The surface we are covering is a mixed one: two helical stretches, a short turn and some strand, with greasy patches set among acidic and basic side chains. It belongs to a PadR family transcriptional regulator from Gemmatimonadota, a family best known for repressing transcription.

The target's sequence: MKKRLAGFEELVLLATGSLGEEAYGVTVQQRLEAETGSAVALGAVYAVLDRLERKGYVRSAWGEATPRRGGRRKRMFRVTAPGVTALRAMGRIRSRLALLHRDQT

The binder is an antibody Fv, and we number each chain sequentially from its first residue.

The starting heavy and light chains: VH: EVQLVESGGGLVQPGGSLRLSCATSGYTFRSPYLHWMRQAPGKGLEWVAGISTLSGTISYADSVKGRFTISVDKSKNTLYLQMNSLRAEDTAVYYCARVRYLVIGGILKISYVWGQGTLVTVSS VL: DIQMTQSPSSLSASVGDRVTITCRASQDIDSYLNWYQQKPGKAPKLLIYYASNLESGVPSRFSGSGSGTDYTLTISSLQPEDFATYYCQQYGERPYTFGAGTKVEIK

Backbone model:
């Protein structure tokens, strides 16, 4: 089994998976800021995305160049099949732990 | 209910131009991702171009890059495909499609709302 | 671009037969694969998403499997209404690409 996701890694992975065609550093940052209500440094997002890629949980590819960006391409991300598995494993743990709270009453 | 209606297809000579339109009824900006797809007679489906009305991001298939231009007029809720320098291999039924992205149980799902299609024939 | 090689290009089968259609991607697509059914004059209908998940309202005789580069659509017991052309589509990276299709004829 690969290492467990750190909390911020899981958030970045979830945000990336939710963005479809629009998953790149700035949009991941914007999604995280919108959902958490807190500022998120773009450099931190890229550092986590690079770490997730090294772990095999995301894959990057270069998107289309656009004239408005001086021909520069965006680095686009997708969650890999191992990344999906890791997210679902964390979801199962959370569900099991949530059931334990029901036993406290 | 969202519906998509393509128009502007027809017969054109090689090297000619056409502009396809895709009008929506009931459209809102809840799903900002719009694509053009095509299907040549007796052949499979091919993605042609896509646009995000949120970010303005545009992308094209290599086979049409430099010849086709995708655009949206938000005030008319209309998607366009300007097709220039047409070739025989561009002959196809052209569909516009609204792309829906959903995350279900950690899984990204895509699905489409399709128009009825408009035929473009490029021949001498 | 990721190329999708779909086989067979056509097949004939009887009602009740088990039908298997395959797609191979030119690179790992991480199970980002849809299966569609298309009948003449109609837009494609989604059957299976993310390789193996059945779309709501699709009969359970349809199933999908596979990972990495190799994927399979199975119809466990062919029905008369299953006469159609079937396509796979990868959505792991743009451009999203389709297989060439499999025409299923009932005899």
């Amino acid at each position: 089994m690969k290492k467990r996701l750190a909390g911020f890694e899981e958030l970045v992975l979830l945000a990336t998976g939710s963005l479809g065609e629009e998953a790149y550093g700035v949009t991941v940052q914007q999604r995280l800021e919108a959902e958490t209500g807190s500022a998120v440094a773009l450099g931190a997002v890229y550092a986590v995305l690079d770490r997730l890629e090294r772990k095999g949980y995301v894959r990057s590819a270069w998107g289309e160049a656009t004239p408005r960006r001086g021909g520069r391409r965006k680095r686009m991300f997708r969650v890999t099949a191992p990344g999906v598995t890791a997210l679902r494993a964390m979801g199962r743990i959370r569900s099991r732990l949530a059931l334990l709270h029901r036993d406290q009453t | 209910e969202v519906q998509l209606v393509e128009s502007g297809g027809g017969l054109v000579q090689p090297g000619g131009s056409l502009r396809l339109s895709c009008a929506t009824s009931g459209y809102t900006f809840r799903s900002p991702y719009l694509h053009w797809m095509r299907q040549a007679p007796g052949k499979g489906l091919e993605w042609v171009a896509g646009i995000s009305t949120l970010s303005g991001t545009i992308s094209y298939a290599d086979s049409v890059k430099g010849r086709f231009t995708i655009s949206v007029d938000k005030s008319k809720n209309t998607l366009y495909l300007q097709m220039n320098s047409l070739r025989a291999e561009d002959t196809a039924v052209y569909y516009c499609a609204r792309v829906r992205y959903l995350v279900i149980g950690g899984i990204l799902k895509i699905s489409y709302v399709w128009g009825q299609g408009t035929l473009v024939t490029v021949s001498s | 671009d990721i190329q999708m090689t779909q086989s067979p290009s056509s097949l004939s089968a009887s009602v009740g037969d088990r039908v298997t259609i395959t797609c191979r991607a030119s690179q790992d697509i991480d199970s980002y694969l849809n299966w569609y059914q298309q009948k003449p004059g109609k837009a494609p209908k989604l059957l299976i998403y993310y390789a193996s998940n059945l779309e709501s309202g699709v009969p359970s005789r349809f199933s999908g499997s596979g990972s990495g580069t190799d994927y399979t659509l199975t119809i466990s017991s062919l029905q008369p209404e299953d006469f159609a052309t079937y396509y796979c589509q990868q959505y792991g990276e743009r451009p999203y690409t389709f297989g060439a299709g499999t025409k299923v004829e009932i005899k």

Nothing here has been tested at the bench; the structures and every effect on binding are a model's predictions. For the starting design, the model can't place the binder on the target with confidence, so we can't yet say what any of its residues touch.

The first mutant is heavy-chain P32A + heavy-chain S52A + light-chain G92D, one substitution in each of three binding loops. We can't read the old contacts. Logged: predicted affinity for the target, worsened. The new pose is no clearer, so the contacts offer no explanation. The start remains the current lead.

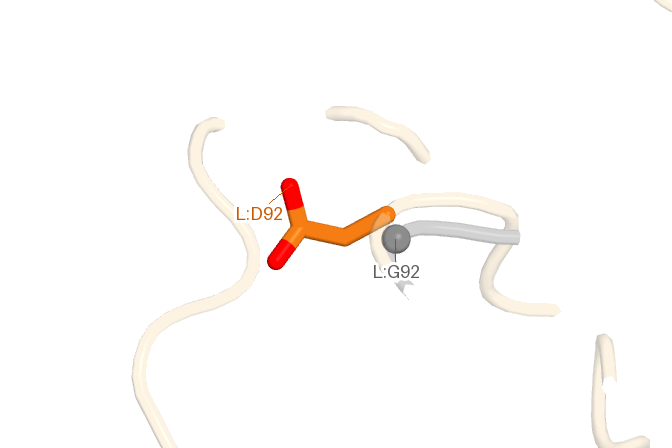
Light-chain G92D, old side chain in gray and new one in orange, with no target residue, which would be blue, close enough to be drawn. In every panel, a dashed line is a polar contact in that particular model; the text goes by what most predictions agree on, which may be fewer bonds.

Next comes heavy-chain P32A + heavy-chain G106N + heavy-chain I107F, the last two in the third heavy-chain loop. Again, the old contacts are unknown. The predicted affinity conferred by this trio exceeds that of the current lead. Now a pose emerges. Asn106 hydrogen-bonds to the target's Glu10 and Arg94 and to the backbone of Leu87, and rests against Leu87 and Gly91. Phe107 lies on Arg88, while Ala32 makes no lasting contact. Asn106 probably helps because its polar side chain suits a charged neighborhood that glycine can't address, but the three arrive together. All three carry forward.

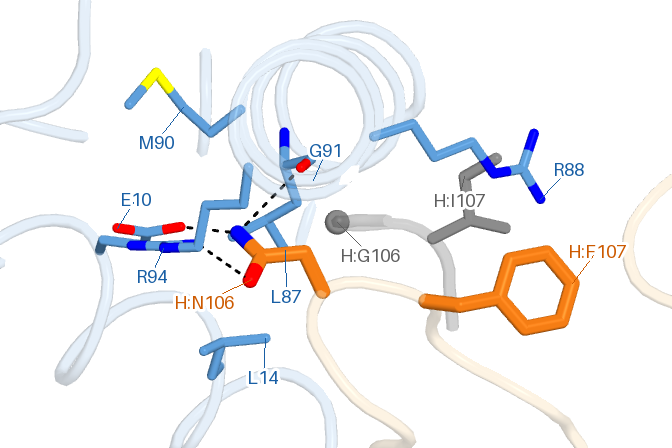
Heavy-chain G106N and I107F beside the target's Glu10, Leu87, Arg88, Gly91 and Arg94.

On that lead we try heavy-chain L108Y + light-chain D28Y + light-chain Y32F. Leu108 sits against the target's Gly17. In the first light-chain loop, Asp28 forms a salt bridge with Arg59, and Tyr32 covers Arg78 and Val79 and hydrogen-bonds to the backbone of Val79. Mutant versus current lead, on predicted binding: a large advantage to the lead. The confident pose disappears, so there are no new contacts to compare. Losing the charge at 28 and the hydroxyl at 32 may both contribute. The lead stays.

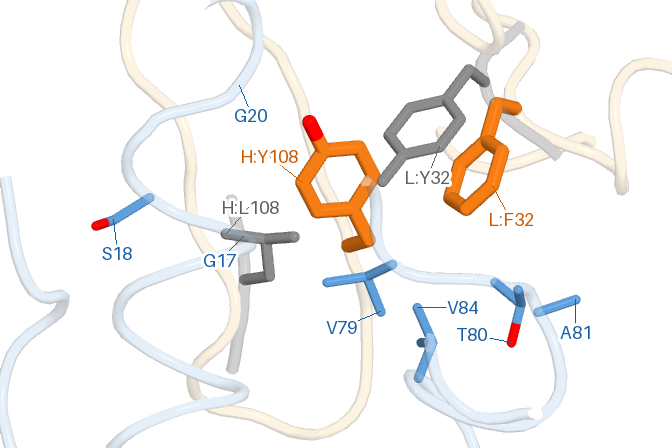
Heavy-chain L108Y and light-chain Y32F, with the target's Gly17, Val79, Thr80 and Ala81 among the residues drawn.

Now heavy-chain R100D + light-chain D30Q. Arg100, in the third heavy-chain loop, has no lasting contact. Asp30, in the first light-chain loop, bridges to the target's Arg59 and touches Thr80. The binder bearing this pair is predicted to engage the target more tightly than the current lead does. Asp100 still contacts nothing steadily. Gln30 hydrogen-bonds to Arg59 and lies along it, and heavy-chain Tyr33 gains a hydrogen bond to the backbone of Glu21, though Asn106 loses its contacts with Leu87 and Gly91. Since a salt bridge has been given up, the local contacts don't clearly explain the gain. Both substitutions carry forward.

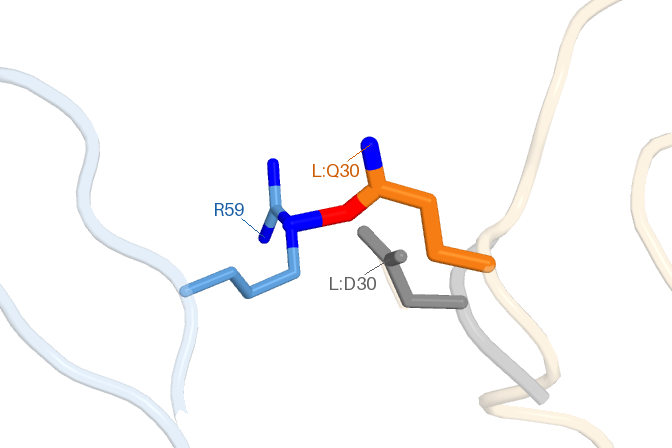
Light-chain D30Q beside the target's Arg59.

The next mutant is heavy-chain Y33V + light-chain G92E. Tyr33, in the first heavy-chain loop, uses its side chain to hydrogen-bond to the target's Glu22 and to the backbones of Leu19 and Glu21, and it also lies against Glu22. Gly92, in the third light-chain loop, hydrogen-bonds to Arg78 through its own backbone. Logged: predicted affinity for the target, worsened. Glu92 keeps the backbone bond and adds a salt bridge to Arg59, but Val33 only grazes Glu21. Valine has no hydroxyl to replace tyrosine's bonds, which probably outweighs the new charge pair. The lead stays.

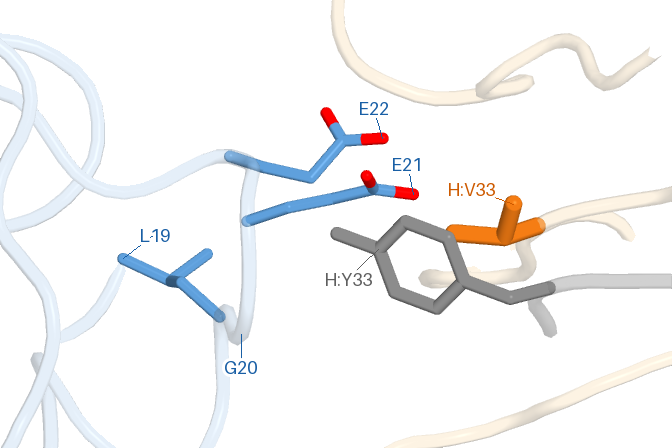
Heavy-chain Y33V at the target's Leu19, Gly20, Glu21 and Glu22.

Then heavy-chain Y33G + heavy-chain L54V + light-chain Y50F. Tyr33 has the contacts just described. Leu54, in the second heavy-chain loop, makes slight contact with Leu19 and Glu22, and light-chain Tyr50 covers Ala81 and Val84. The predicted affinity conferred by this trio trails that of the current lead. Val54 settles on Leu19 and Thr27, and Phe50 keeps its old contacts and adds Thr80, but Gly33 reaches nothing. The likeliest reason is the missing side chain at 33, though the trio can't prove it. The lead stays.

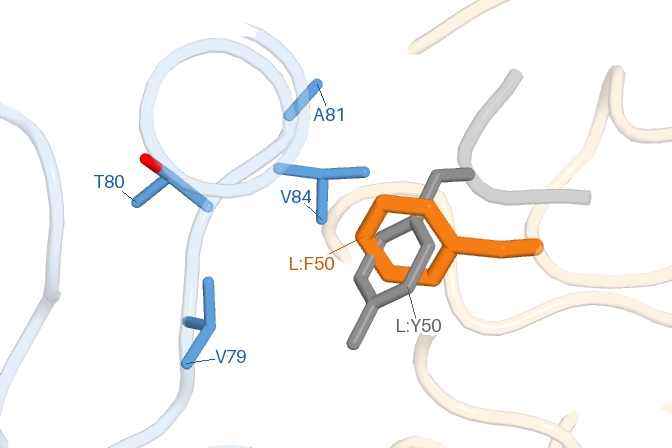
Light-chain Y50F near the target's Val79, Thr80, Ala81 and Val84.

Now heavy-chain Y112W + light-chain G92D. Tyr112, late in the third heavy-chain loop, has no lasting contact; Gly92 still holds Arg78 through its backbone. Mutant versus current lead, on predicted binding: a large advantage to the mutant. Asp92 keeps that backbone bond and forms a salt bridge with Arg59. Trp112 still touches nothing steadily, but elsewhere heavy-chain Tyr101 gains a hydrogen bond to Arg78 and Val103 meets Ser18. An acid facing a basic residue is a plausible source of the gain, though Trp112 may contribute indirectly. Both carry forward.

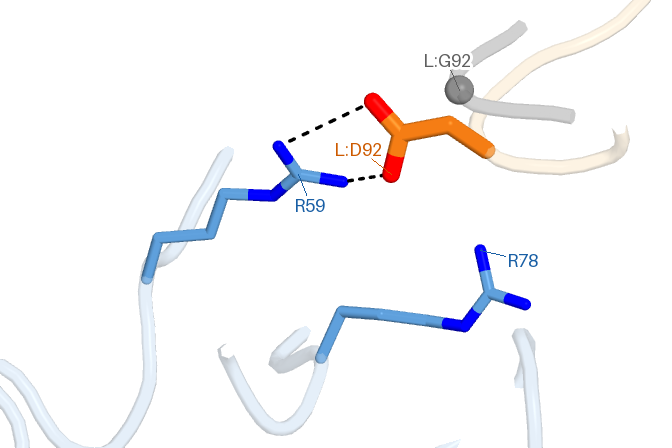
Light-chain G92D with the target's Arg59 and Arg78.

On the new lead, heavy-chain S52A + light-chain S52D. Heavy-chain Ser52, in the second loop, hydrogen-bonds to the target's Glu22; light-chain Ser52, also in a second loop, has no lasting contact. The binder bearing this pair is predicted to engage the target about as tightly as the current lead does. Ala52 merely rests on Glu22, light-chain Asp52 gains a salt bridge with Arg88, and heavy-chain Ser31 loses its hydrogen bond to the target's Arg31. Losses and gain may simply offset. The lead stays.

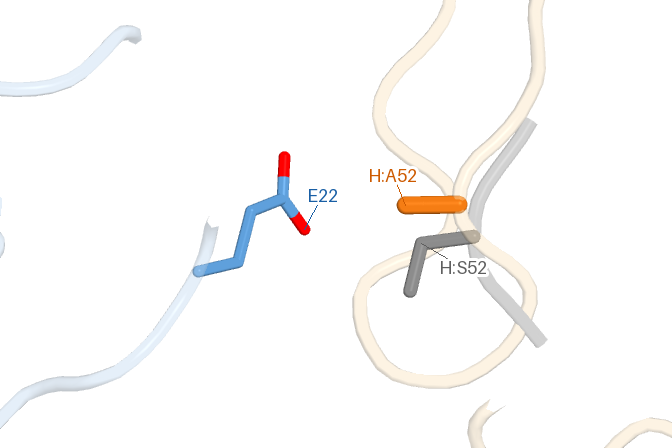
Heavy-chain S52A beside the target's Glu22.

Next, heavy-chain Y33S + heavy-chain S52A + light-chain Y91L. In this lead Tyr33 spans Leu19 through Glu22, bonding to the backbones of Leu19, Glu21 and Glu22. Ser52 bonds to Glu22, and Tyr91, in the third light-chain loop, holds Arg78 through its backbone. Logged: predicted affinity for the target, worsened. Ser33 loses all lasting contact, Ala52 only rests on Glu22, and Leu91 keeps its backbone bond. New backbone bonds from heavy-chain Leu54 and Ser55 to Glu22 don't rescue it. Serine is probably too small to replace tyrosine here. The lead stays.

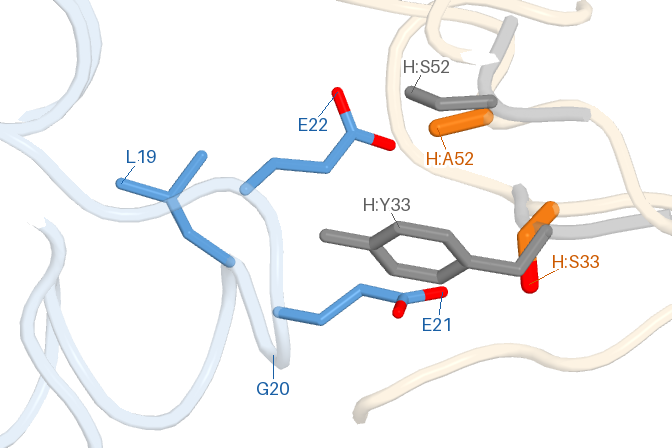
Heavy-chain Y33S and S52A around the target's Leu19, Gly20, Glu21 and Glu22.

We turn to heavy-chain N106G + heavy-chain F107Y + light-chain Q30D. Asn106 again has its full set of contacts with Glu10, Leu87, Gly91 and Arg94. Phe107 lies on Arg88, and Gln30 touches Thr80 and hydrogen-bonds to the backbone of Ala81. The predicted affinity conferred by this trio trails that of the current lead. Tyr107 still covers Arg88, and Asp30 regains a salt bridge with Arg59, but Gly106 only brushes Leu14 and Leu87. The lost polar side chain at 106 is the likely cost. The lead stays.

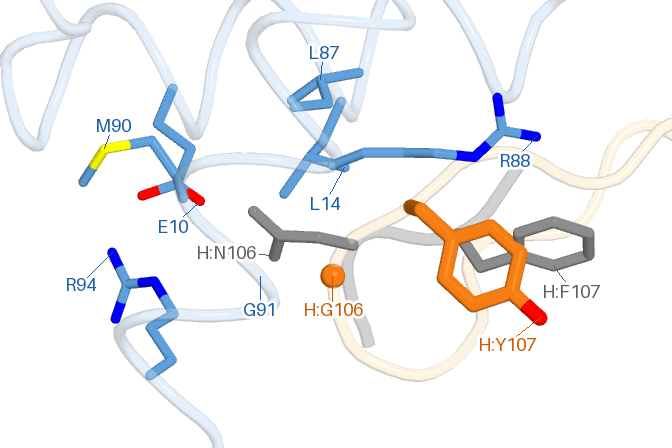
Heavy-chain N106G and F107Y near the target's Glu10, Leu87, Arg88, Gly91 and Arg94.

A related mutant is heavy-chain N106G + light-chain Q30D + light-chain N53S. Asn106 and Gln30 start from the same contacts, and Asn53, in the second light-chain loop, lightly touches Arg88. Mutant versus current lead, on predicted binding: advantage to the lead. Ser53 gains a hydrogen bond to Arg88 and Asp30 bridges to Arg59, yet Gly106 is again nearly out of contact. One small polar gain probably can't cover that loss. The lead stays.

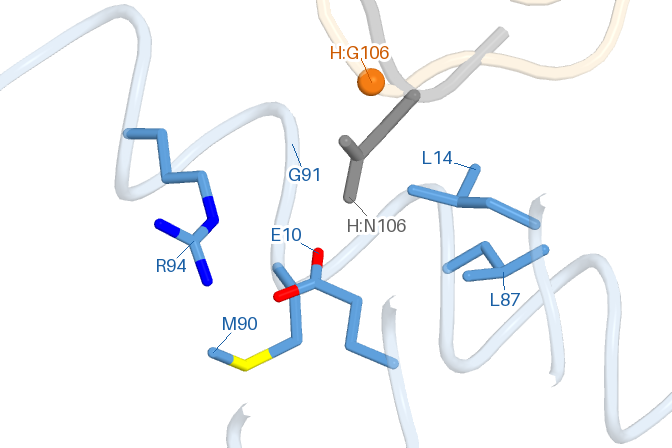
Heavy-chain N106G with the target's Glu10, Leu14, Leu87, Gly91 and Arg94.

Now the shared pair alone: heavy-chain N106G + light-chain Q30D, replacing the same contacts. The binder bearing it is predicted to engage the target less tightly than the current lead does. Gly106 and Asp30 behave as before, and heavy-chain Val103 loses Ser18. So the pair is enough for a drop without F107Y or N53S, but we can't divide the blame within it. The lead stays.

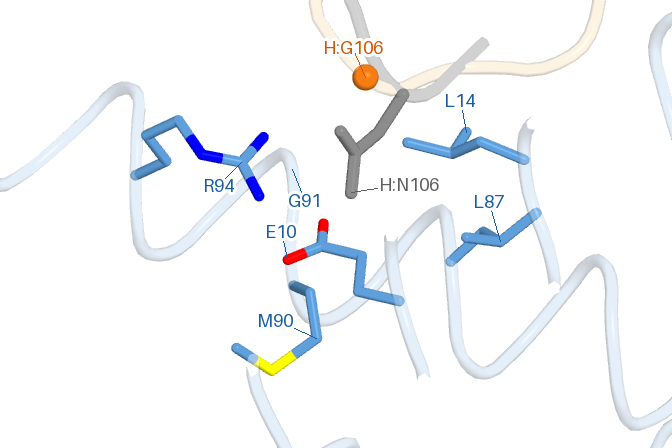
Heavy-chain N106G, without its former side chain, facing the target's Glu10, Leu87 and Arg94.

Next, heavy-chain S52A + light-chain Y91L, where Ser52 bonds to Glu22 and Tyr91 holds Arg78 through its backbone. Logged: predicted affinity for the target, much worsened. Ala52 rests on Glu22 as before, but Leu91 now has only a glancing contact with Arg78. Since S52A also appears in the mutant that tied, Y91L is the stronger suspect, perhaps because leucine lacks tyrosine's aromatic ring. The lead stays.

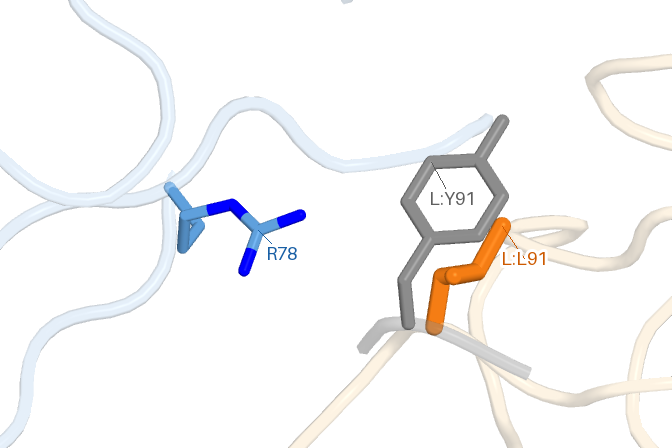
Light-chain Y91L beside the target's Arg78.

Then heavy-chain F107W + light-chain D92P + light-chain Y96F. Phe107 covers Arg88; Asp92 bridges to Arg59 and bonds to Arg78 through its backbone; Tyr96, in the same light-chain loop, hydrogen-bonds to Glu21 and lies against it. The predicted affinity conferred by this trio trails that of the current lead by a wide margin. Trp107 still covers Arg88, and Phe96 still lies on Glu21 without the hydrogen bond. Pro92 loses both the salt bridge and the backbone bond. Losing the acid's charge probably hurts, but the trio leaves shares unknown. The lead stays.

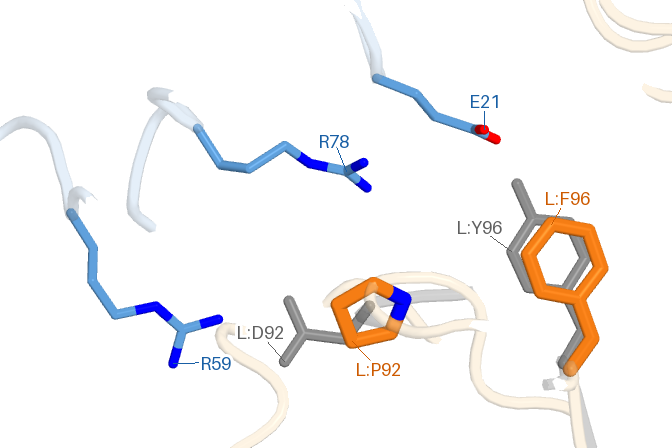
Light-chain D92P and Y96F with the target's Glu21, Arg59 and Arg78.

Finally, light-chain Y32E + light-chain N53D. Tyr32 covers Arg78 and hydrogen-bonds to the backbone of Val79; Asn53 just reaches Arg88. Mutant versus current lead, on predicted binding: advantage to the lead. Glu32 forms salt bridges with Arg59 and Arg78, and Asp53 with Arg88, but the bond to Val79 goes, as do Tyr101's bond to Arg78 and Gln30's contacts. Added charge apparently doesn't repay what is lost around it.

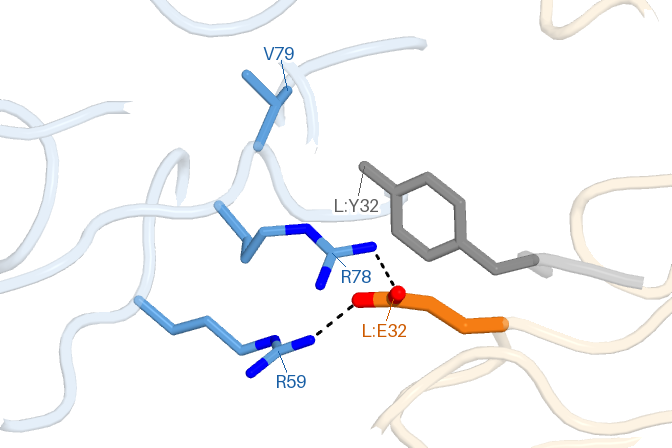
Light-chain Y32E near the target's Arg59, Arg78 and Val79.

So the overall best is the mutant that brought in heavy-chain Y112W + light-chain G92D, on top of heavy-chain P32A, R100D, G106N and I107F and light-chain D30Q. It is predicted to bind far better than the start, in a confidently modelled pose.

The final heavy and light chains: VH: EVQLVESGGGLVQPGGSLRLSCATSGYTFRSAYLHWMRQAPGKGLEWVAGISTLSGTISYADSVKGRFTISVDKSKNTLYLQMNSLRAEDTAVYYCARVDYLVIGNFLKISWVWGQGTLVTVSS VL: DIQMTQSPSSLSASVGDRVTITCRASQDIQSYLNWYQQKPGKAPKLLIYYASNLESGVPSRFSGSGSGTDYTLTISSLQPEDFATYYCQQYDERPYTFGAGTKVEIK

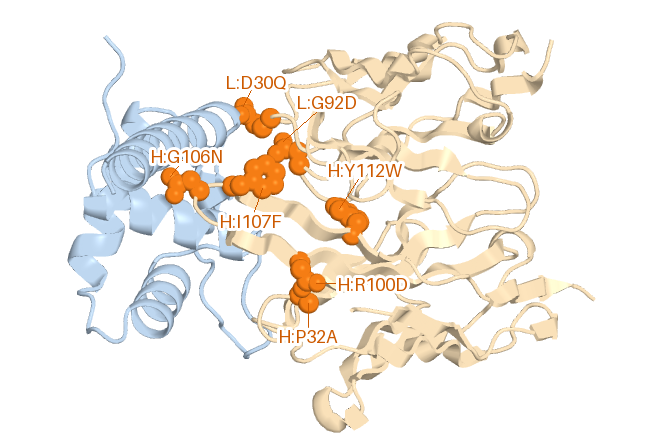
The whole final complex, target in pale blue and binder in pale orange, with the side chains that differ from the start shown as orange spheres.

What does this target want from a binder? The predictions favor tyrosine at heavy-chain 33, against the turn from Leu19 to Glu22: valine, glycine and serine all lose its contacts and rank lower, though always in company. At heavy-chain 106 they favor a polar side chain such as asparagine between Glu10 and Arg94; glycine ranks lower each time, but always alongside Q30D. At 107, phenylalanine, tyrosine and tryptophan all cover Arg88, so an aromatic fits, with no clear ranking among them.

On the light chain, aspartate at 92 looks well suited to Arg59 while its backbone holds Arg78. That still depends on its setting, since G92D also appears in the losing first mutant. Proline there is best avoided. Keep tyrosine at 32 and 91, where every replacement tried sits in a lower-ranked mutant, and probably at 96. Heavy-chain 52 seems more forgiving. And be wary of adding acids just because arginines are nearby: a new salt bridge is predicted to help only when the contacts around it survive.